Interviewer: The site features a phenylalanine on a helix of the target, a DUF2218 domain-containing protein from an unclassified Schaalia.

The target reads: MTITSTGTCATSRAARYSKQLVSHMSRRHGGEWDSEADRGYILFPTTRADLKCADDMMTITVEAEDEETATFLEDVIERHLVKFGAKDNLTMQWTRS

The starting 85-residue minibinder reads: SEALEELQAKLDELRELARELRRVYRDGNDEEEWEERLREARRLKDEIREMLERRGRPERFAEQFARYEGLIELFADVYKEEYEQ

Predicted starting complex, target first:
Amino acid sequence: MTITSTGTCATSRAARYSKQLVSHMSRRHGGEWDSEADRGYILFPTTRADLKCADDMMTITVEAEDEETATFLEDVIERHLVKFGAKDNLTMQWTRS
Amino acid sequence: SEALEELQAKLDELRELARELRRVYRDGNDEEEWEERLREARRLKDEIREMLERRGRPERFAEQFARYEGLIELFADVYKEEYEQ
């Protein structure tokens, strides 16, 4: 069974923070950010996160094999985003599908 | 069987260690506690792998093990990413 979780974050710097997230988190298992398309992905050992930006909104979709992995990735991604955008007081809203 | 019950108990222990690792990550940034819990999880992982190999890797148990092994590797990668910034 695959768990899909989608997070959103509203910020005028969505593309900047998304690029920073991908650049930082892709060092071990890969990932790419496409600045012309405003989308990218981050690879993890057993799963991945996909990112896209539009109109001051960052959307991140995590696919995982179980709830524990999905929750962990949500926590890791949000922690990095909050640190990168500390002056913007960023938060994410996650929805499981 | 008693041996399969023991294997399941060890798998349950590994799952609980994975949950503990997630909690430590979320609640604090204590490098020493993180590393100690990760070492514990890796030792248990190796023990379970040996138990599985001795029994021909029954599919139900091997599937659980693969899931928890994936979580342990994910935790190790997140730790390295955090401390290589």

What surrounds that ring?

Designer: Target F72 has acidic E68 and D75 nearby, with basic R79 farther along. The binder approaches with helices 1 and 3. All structures and binding outcomes here are predictions, with no measured affinities behind them.

Interviewer: What does Y25H/D77K do to the binder?

Designer: Y25 lies against target R79, with a backbone hydrogen bond; D77 has no steady partner. Predicted affinity decreases. The complex cannot be placed reliably, and either replacement could be responsible.

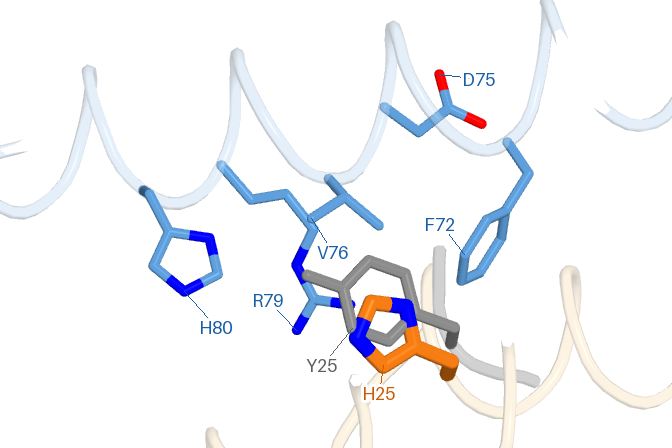
Y25H near target F72 and R79, with the old side chain gray, the new orange and target residues blue. Dashes in these pictures mark polar contacts in a single prediction; only those that persist from model to model count as bonds in the text.

Interviewer: And R26V/R67H/V78K/K80R?

Designer: R26 grazes target D75, R67 pairs with target D66, V78 touches target V76, and K80 sits near like-charged target R28. The calculation disfavors it. The pose is uncertain; losing a salt bridge or burying lysine might hurt.

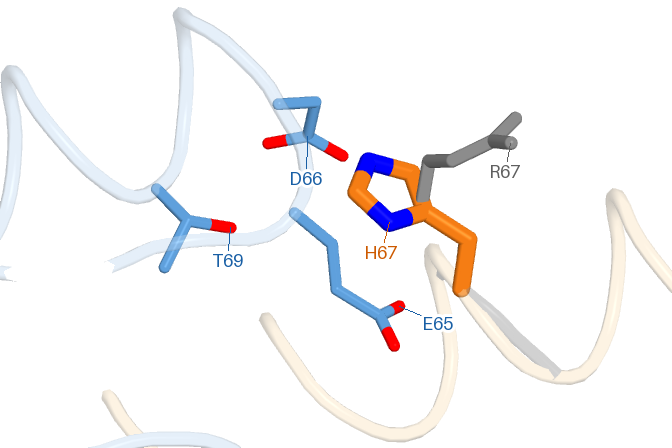
R67H, overlaid on the earlier pose, near target D66.

Interviewer: R26F/R67E/L74F/K80R?

Designer: The additional position, L74, nestles against target F44, F72 and L73. Predicted binding is weaker, with no dependable pose. Glutamate may repel target D66, among other possibilities.

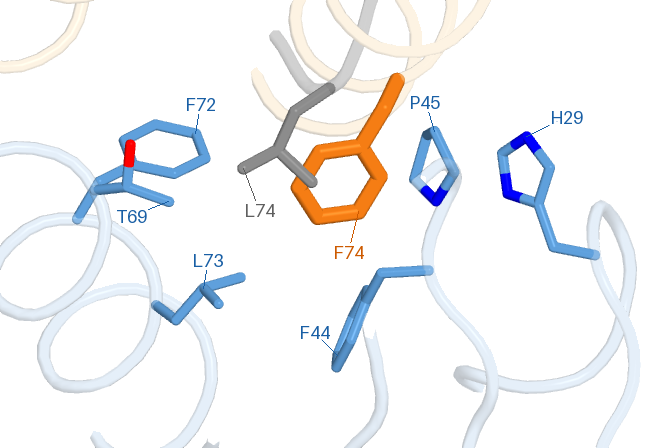
L74F beside target F44, F72 and L73.

Interviewer: How about R22E/Y25F/L74M/F75Q?

Designer: R22 touches target T71 and F72 and pairs with target D75; binder F75 also meets F72. This variant comes out behind in the prediction. Its placement is unreliable, perhaps from charge reversal or lost ring contact.

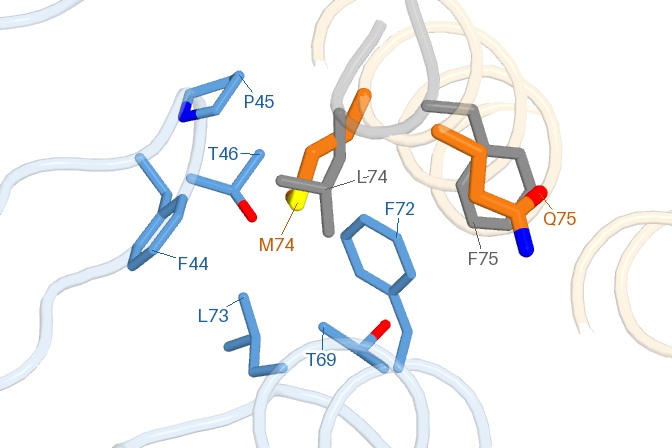
L74M/F75Q near target F44 and F72.

Interviewer: F75D alone?

Designer: It replaces the ring resting on target F72, and is computed to be unfavorable. No trustworthy pose emerges. A carboxylate probably suits that nonpolar surface poorly.

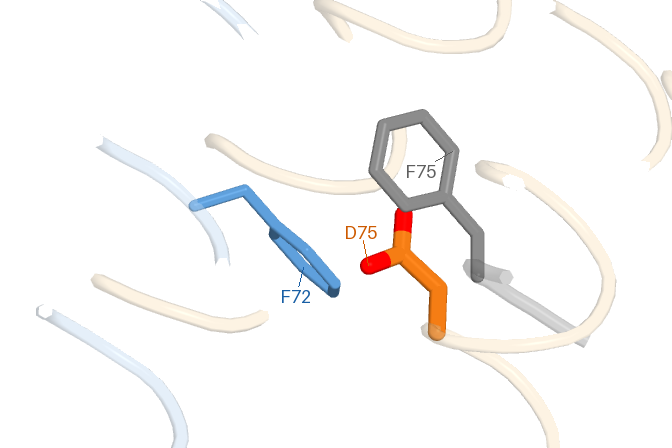
F75D beside target F72.

Interviewer: R42Q?

Designer: R42, in helix 2, has no steady target contact. Predicted affinity increases, making this the current lead. Glutamine has no partner either. Binder Y25 gains contact with target D75, and binder R19 loses its packing against target E68, which hardly explains the gain.

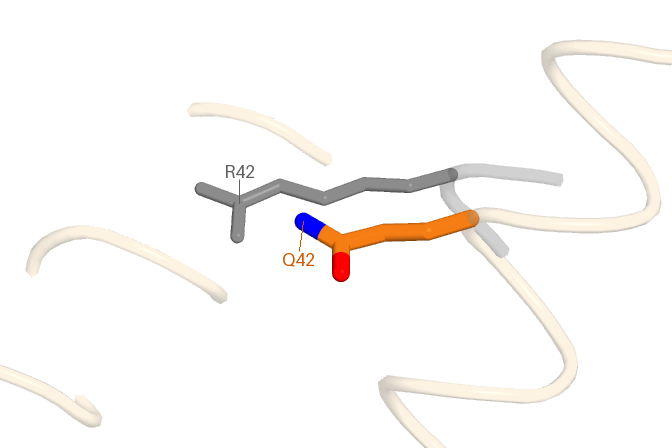
R42Q, with no target residue close enough to draw.

Interviewer: K80A/E81L?

Designer: In the current lead, K80 touches target R28, and E81 hydrogen-bonds to target H24 and H80. The calculation favors the pair, so both stay. A80 still meets R28, while L81 contacts target M25 and R28 and makes a backbone hydrogen bond to H24. Relieved repulsion and nonpolar contact may both contribute.

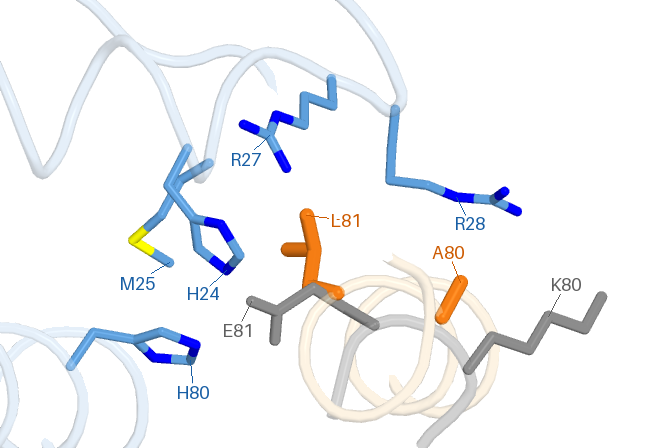
K80A/E81L near target H24, M25 and R28.

Interviewer: R26K/K45R/L52V/L74N?

Designer: R26 now forms a salt bridge with target D75, K45 and L52 have no steady partners, and L74 touches target F44, P45, F72 and L73. Predicted binding is stronger, and all four carry forward. K26 lies against D75, N74 hydrogen-bonds to target T46, and binder Y68 to target E68. Those hydrogen bonds may help, but no replacement is isolated.

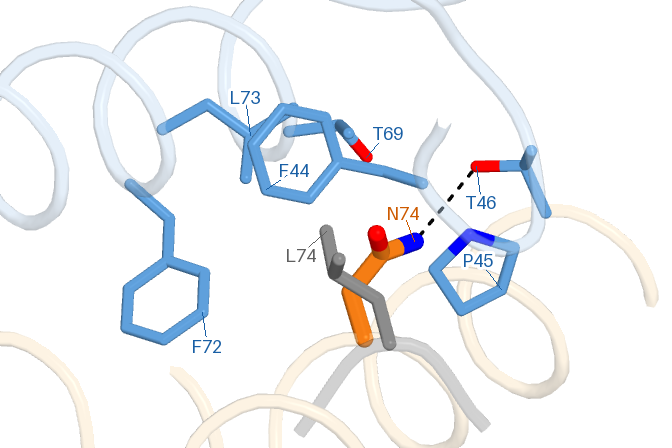
L74N among target F44, P45, T46 and F72.

Interviewer: F75A?

Designer: F75 still rests on target F72. Predicted affinity decreases. Alanine reaches F72 but presumably covers less of it, and binder R22 and Y68 lose bonds to target E68.

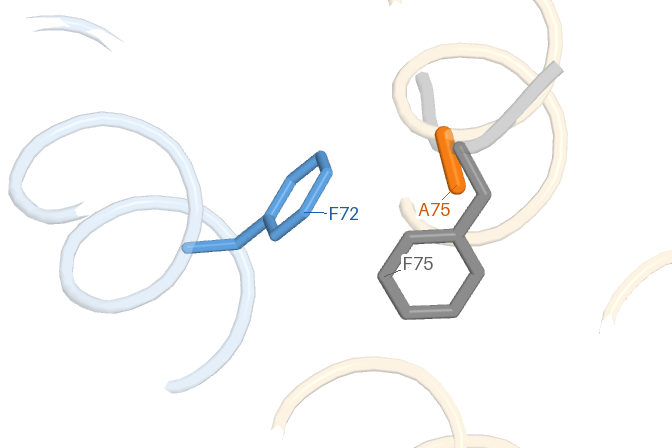
F75A beside target F72.

Interviewer: L38F?

Designer: L38, in helix 2, makes no steady target contact. The variant falls far behind in the prediction, with no reliable pose. Contacts don't explain this; the bulkier ring might disturb the binder's own packing.

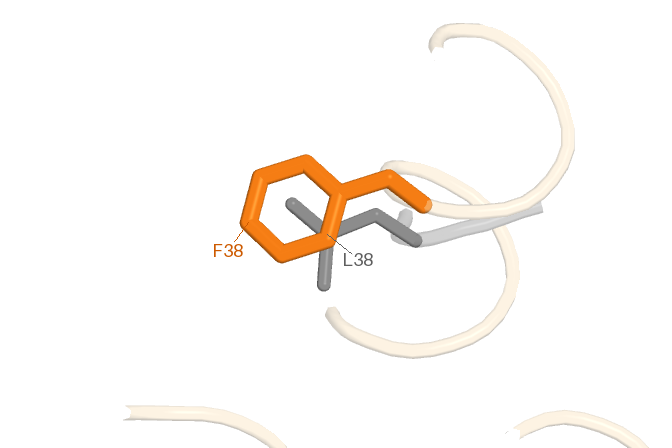
L38F, with no target residue close enough to draw.

Interviewer: Y25E/G70Q/F75M/D77Q?

Designer: Y25 now spans target F72, D75, V76 and R79, and G70 skims target T46. F75 meets target F72, while D77 pairs with target R28, hydrogen-bonds to H29 and touches P45. Predicted binding is much weaker. The pose is unresolved; losing tyrosine's broad coverage is one plausible cause.

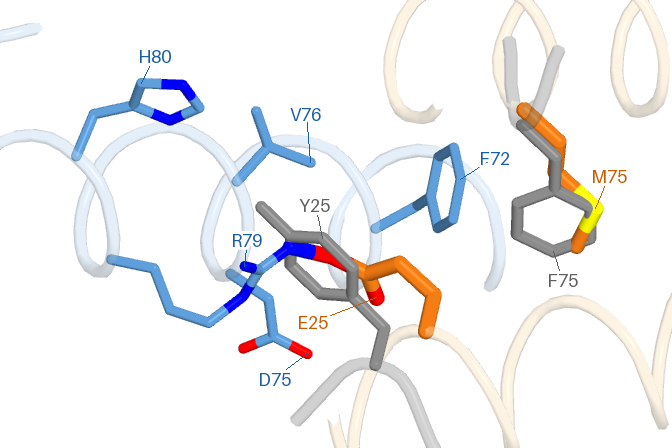
Y25E/F75M near target F72, D75 and R79.

Interviewer: E31A/R39A?

Designer: Neither helix 2 residue steadily touches the target. The pair is disfavored by the calculation. The alanines make no steady contacts either, so the interface offers no explanation.

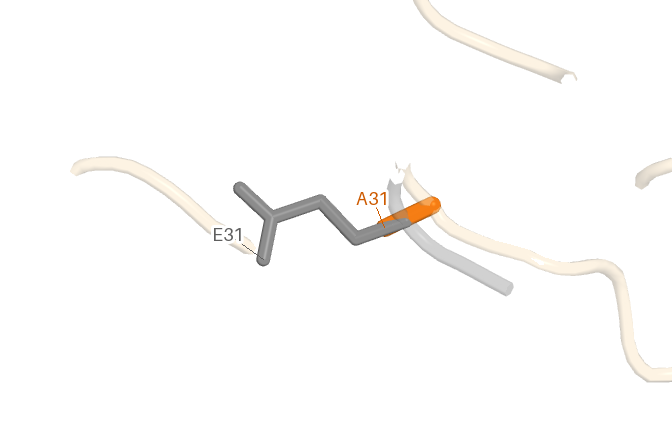
E31A, with no target residue close enough to draw.

Interviewer: F75Q/D77A?

Designer: F75 covers target F72, and D77 engages target R28, H29 and P45. Predicted affinity decreases sharply. Q75 still touches F72, A77 retains only P45, and binder Y68 leaves target E68. A polar amide may cover the ring poorly, though the replacements are confounded.

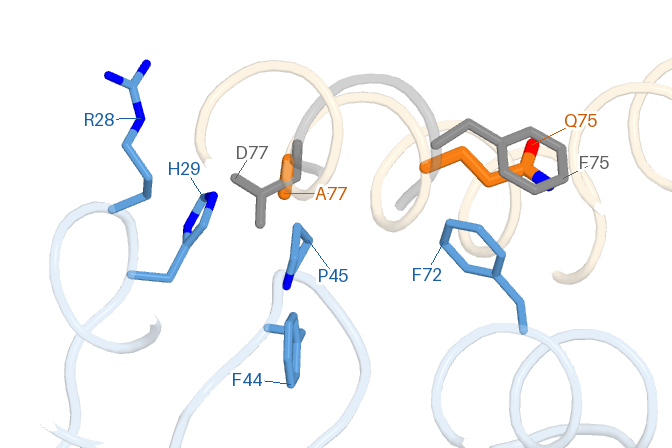
F75Q/D77A near target R28, H29, P45 and F72.

Interviewer: E82K?

Designer: E82 forms a salt bridge with target R79 and touches target H80. The reversal is computed to be highly unfavorable. No dependable pose remains, probably because attraction to R79 becomes repulsion.

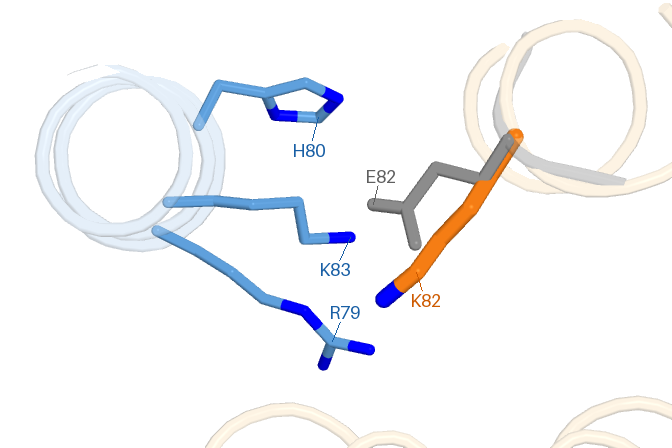
E82K, overlaid on the earlier pose, near target R79, H80 and K83.

Interviewer: R22A/E31A/E73M/D77A?

Designer: R22 pairs with target E68 and touches F72, E31 has no steady partner, E73 meets target P45, and D77 engages target R28, H29 and P45. This comes out ahead in the prediction and becomes the current lead. A22 and A31 lack steady contacts, M73 and A77 flank P45, and binder E84 now pairs with R28. Nonpolar neighbors may suit the proline. Evidently D77A is tolerable in this combination, which points toward F75Q in the earlier pair.

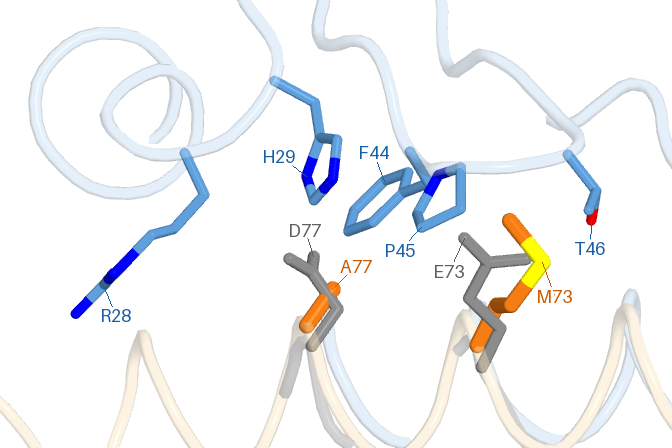
E73M/D77A near target R28, H29 and P45.

Interviewer: M73K/N74L/F75M/L81E?

Designer: On the target, M73 touches P45, N74 bonds to T46, F75 meets F72, and L81 contacts M25 and R28. Predicted affinity is essentially unchanged, so the current lead stays. K73 and M75 keep those partners, L74 contacts target F44, F72 and L73, and E81 hydrogen-bonds to target H24 and H80. Gains and losses may cancel, with methionine supplying nonpolar bulk against F72.

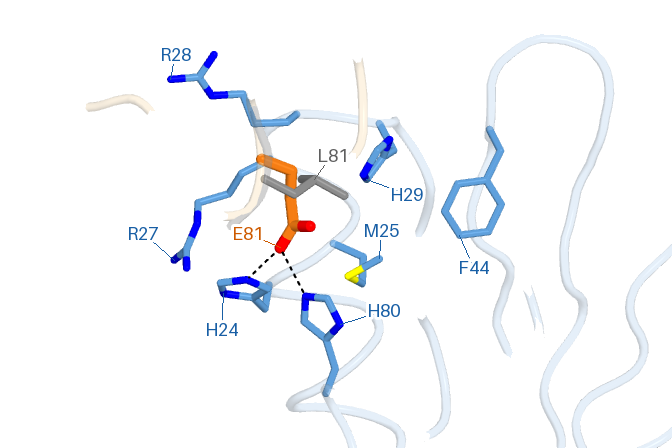
L81E near target H24, M25, R28 and H80.

Interviewer: A80K/L81E?

Designer: Both old residues touch target R28, and L81 also meets target M25. Predicted binding is weaker. K80 makes a backbone hydrogen bond to R28 and E81 bonds to target H24 and H80, but binder E84 loses its salt bridge with R28. Since L81E was tolerated in the previous combination, lysine beside arginine is the likelier problem.

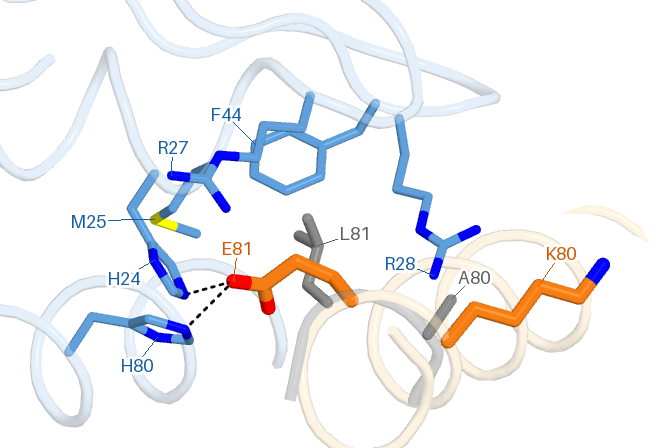
A80K/L81E near target H24, R28 and H80.

Interviewer: Which design is best overall?

Designer: The one carrying R22A/R26K/E31A/R42Q/K45R/L52V/E73M/L74N/D77A/K80A/E81L. Its modelled interface is confident, and its predicted binding is far stronger than at the start.

Its sequence is: SEALEELQAKLDELRELARELARVYKDGNDAEEWEERLREAQRLRDEIREMVERRGRPERFAEQFARYEGLIMNFAAVYALEYEQ

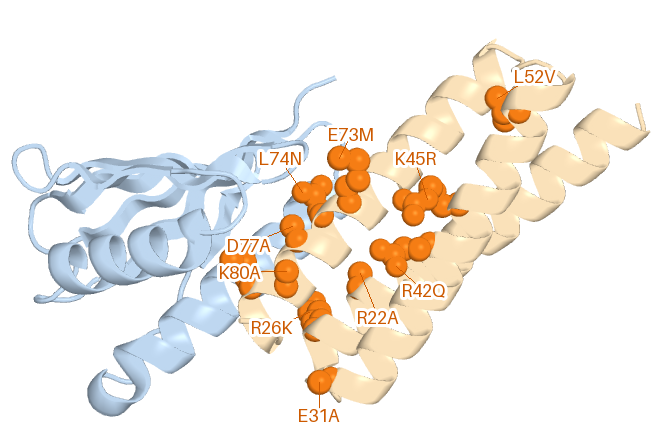
The final complex, target pale blue and binder pale orange, with side chains differing from the start as orange spheres.

Interviewer: What does this target want from a binder?

Designer: The predictions favor nonpolar cover for target F72, supplied by binder Y25, W34, V78 and a bulky residue at 75, where phenylalanine beats alanine or aspartate. They favor an acid at binder 82 facing target R79. In the best model, binder R19 pairs with target E68, and binder R67 meets target D66.

With less certainty, since these replacements came in groups, they favor nonpolar residues at binder 73 and 77 around target P45, and alanine at 80, leucine at 81 and glutamate at 84 around target R28. Binder 74 can be asparagine bonding to target T46, or leucine against target F44 and F72.

The predictions argue against a small or polar residue at binder 75, lysine at 82 and probably at 80, and phenylalanine at 38, even though that position makes no steady target contact.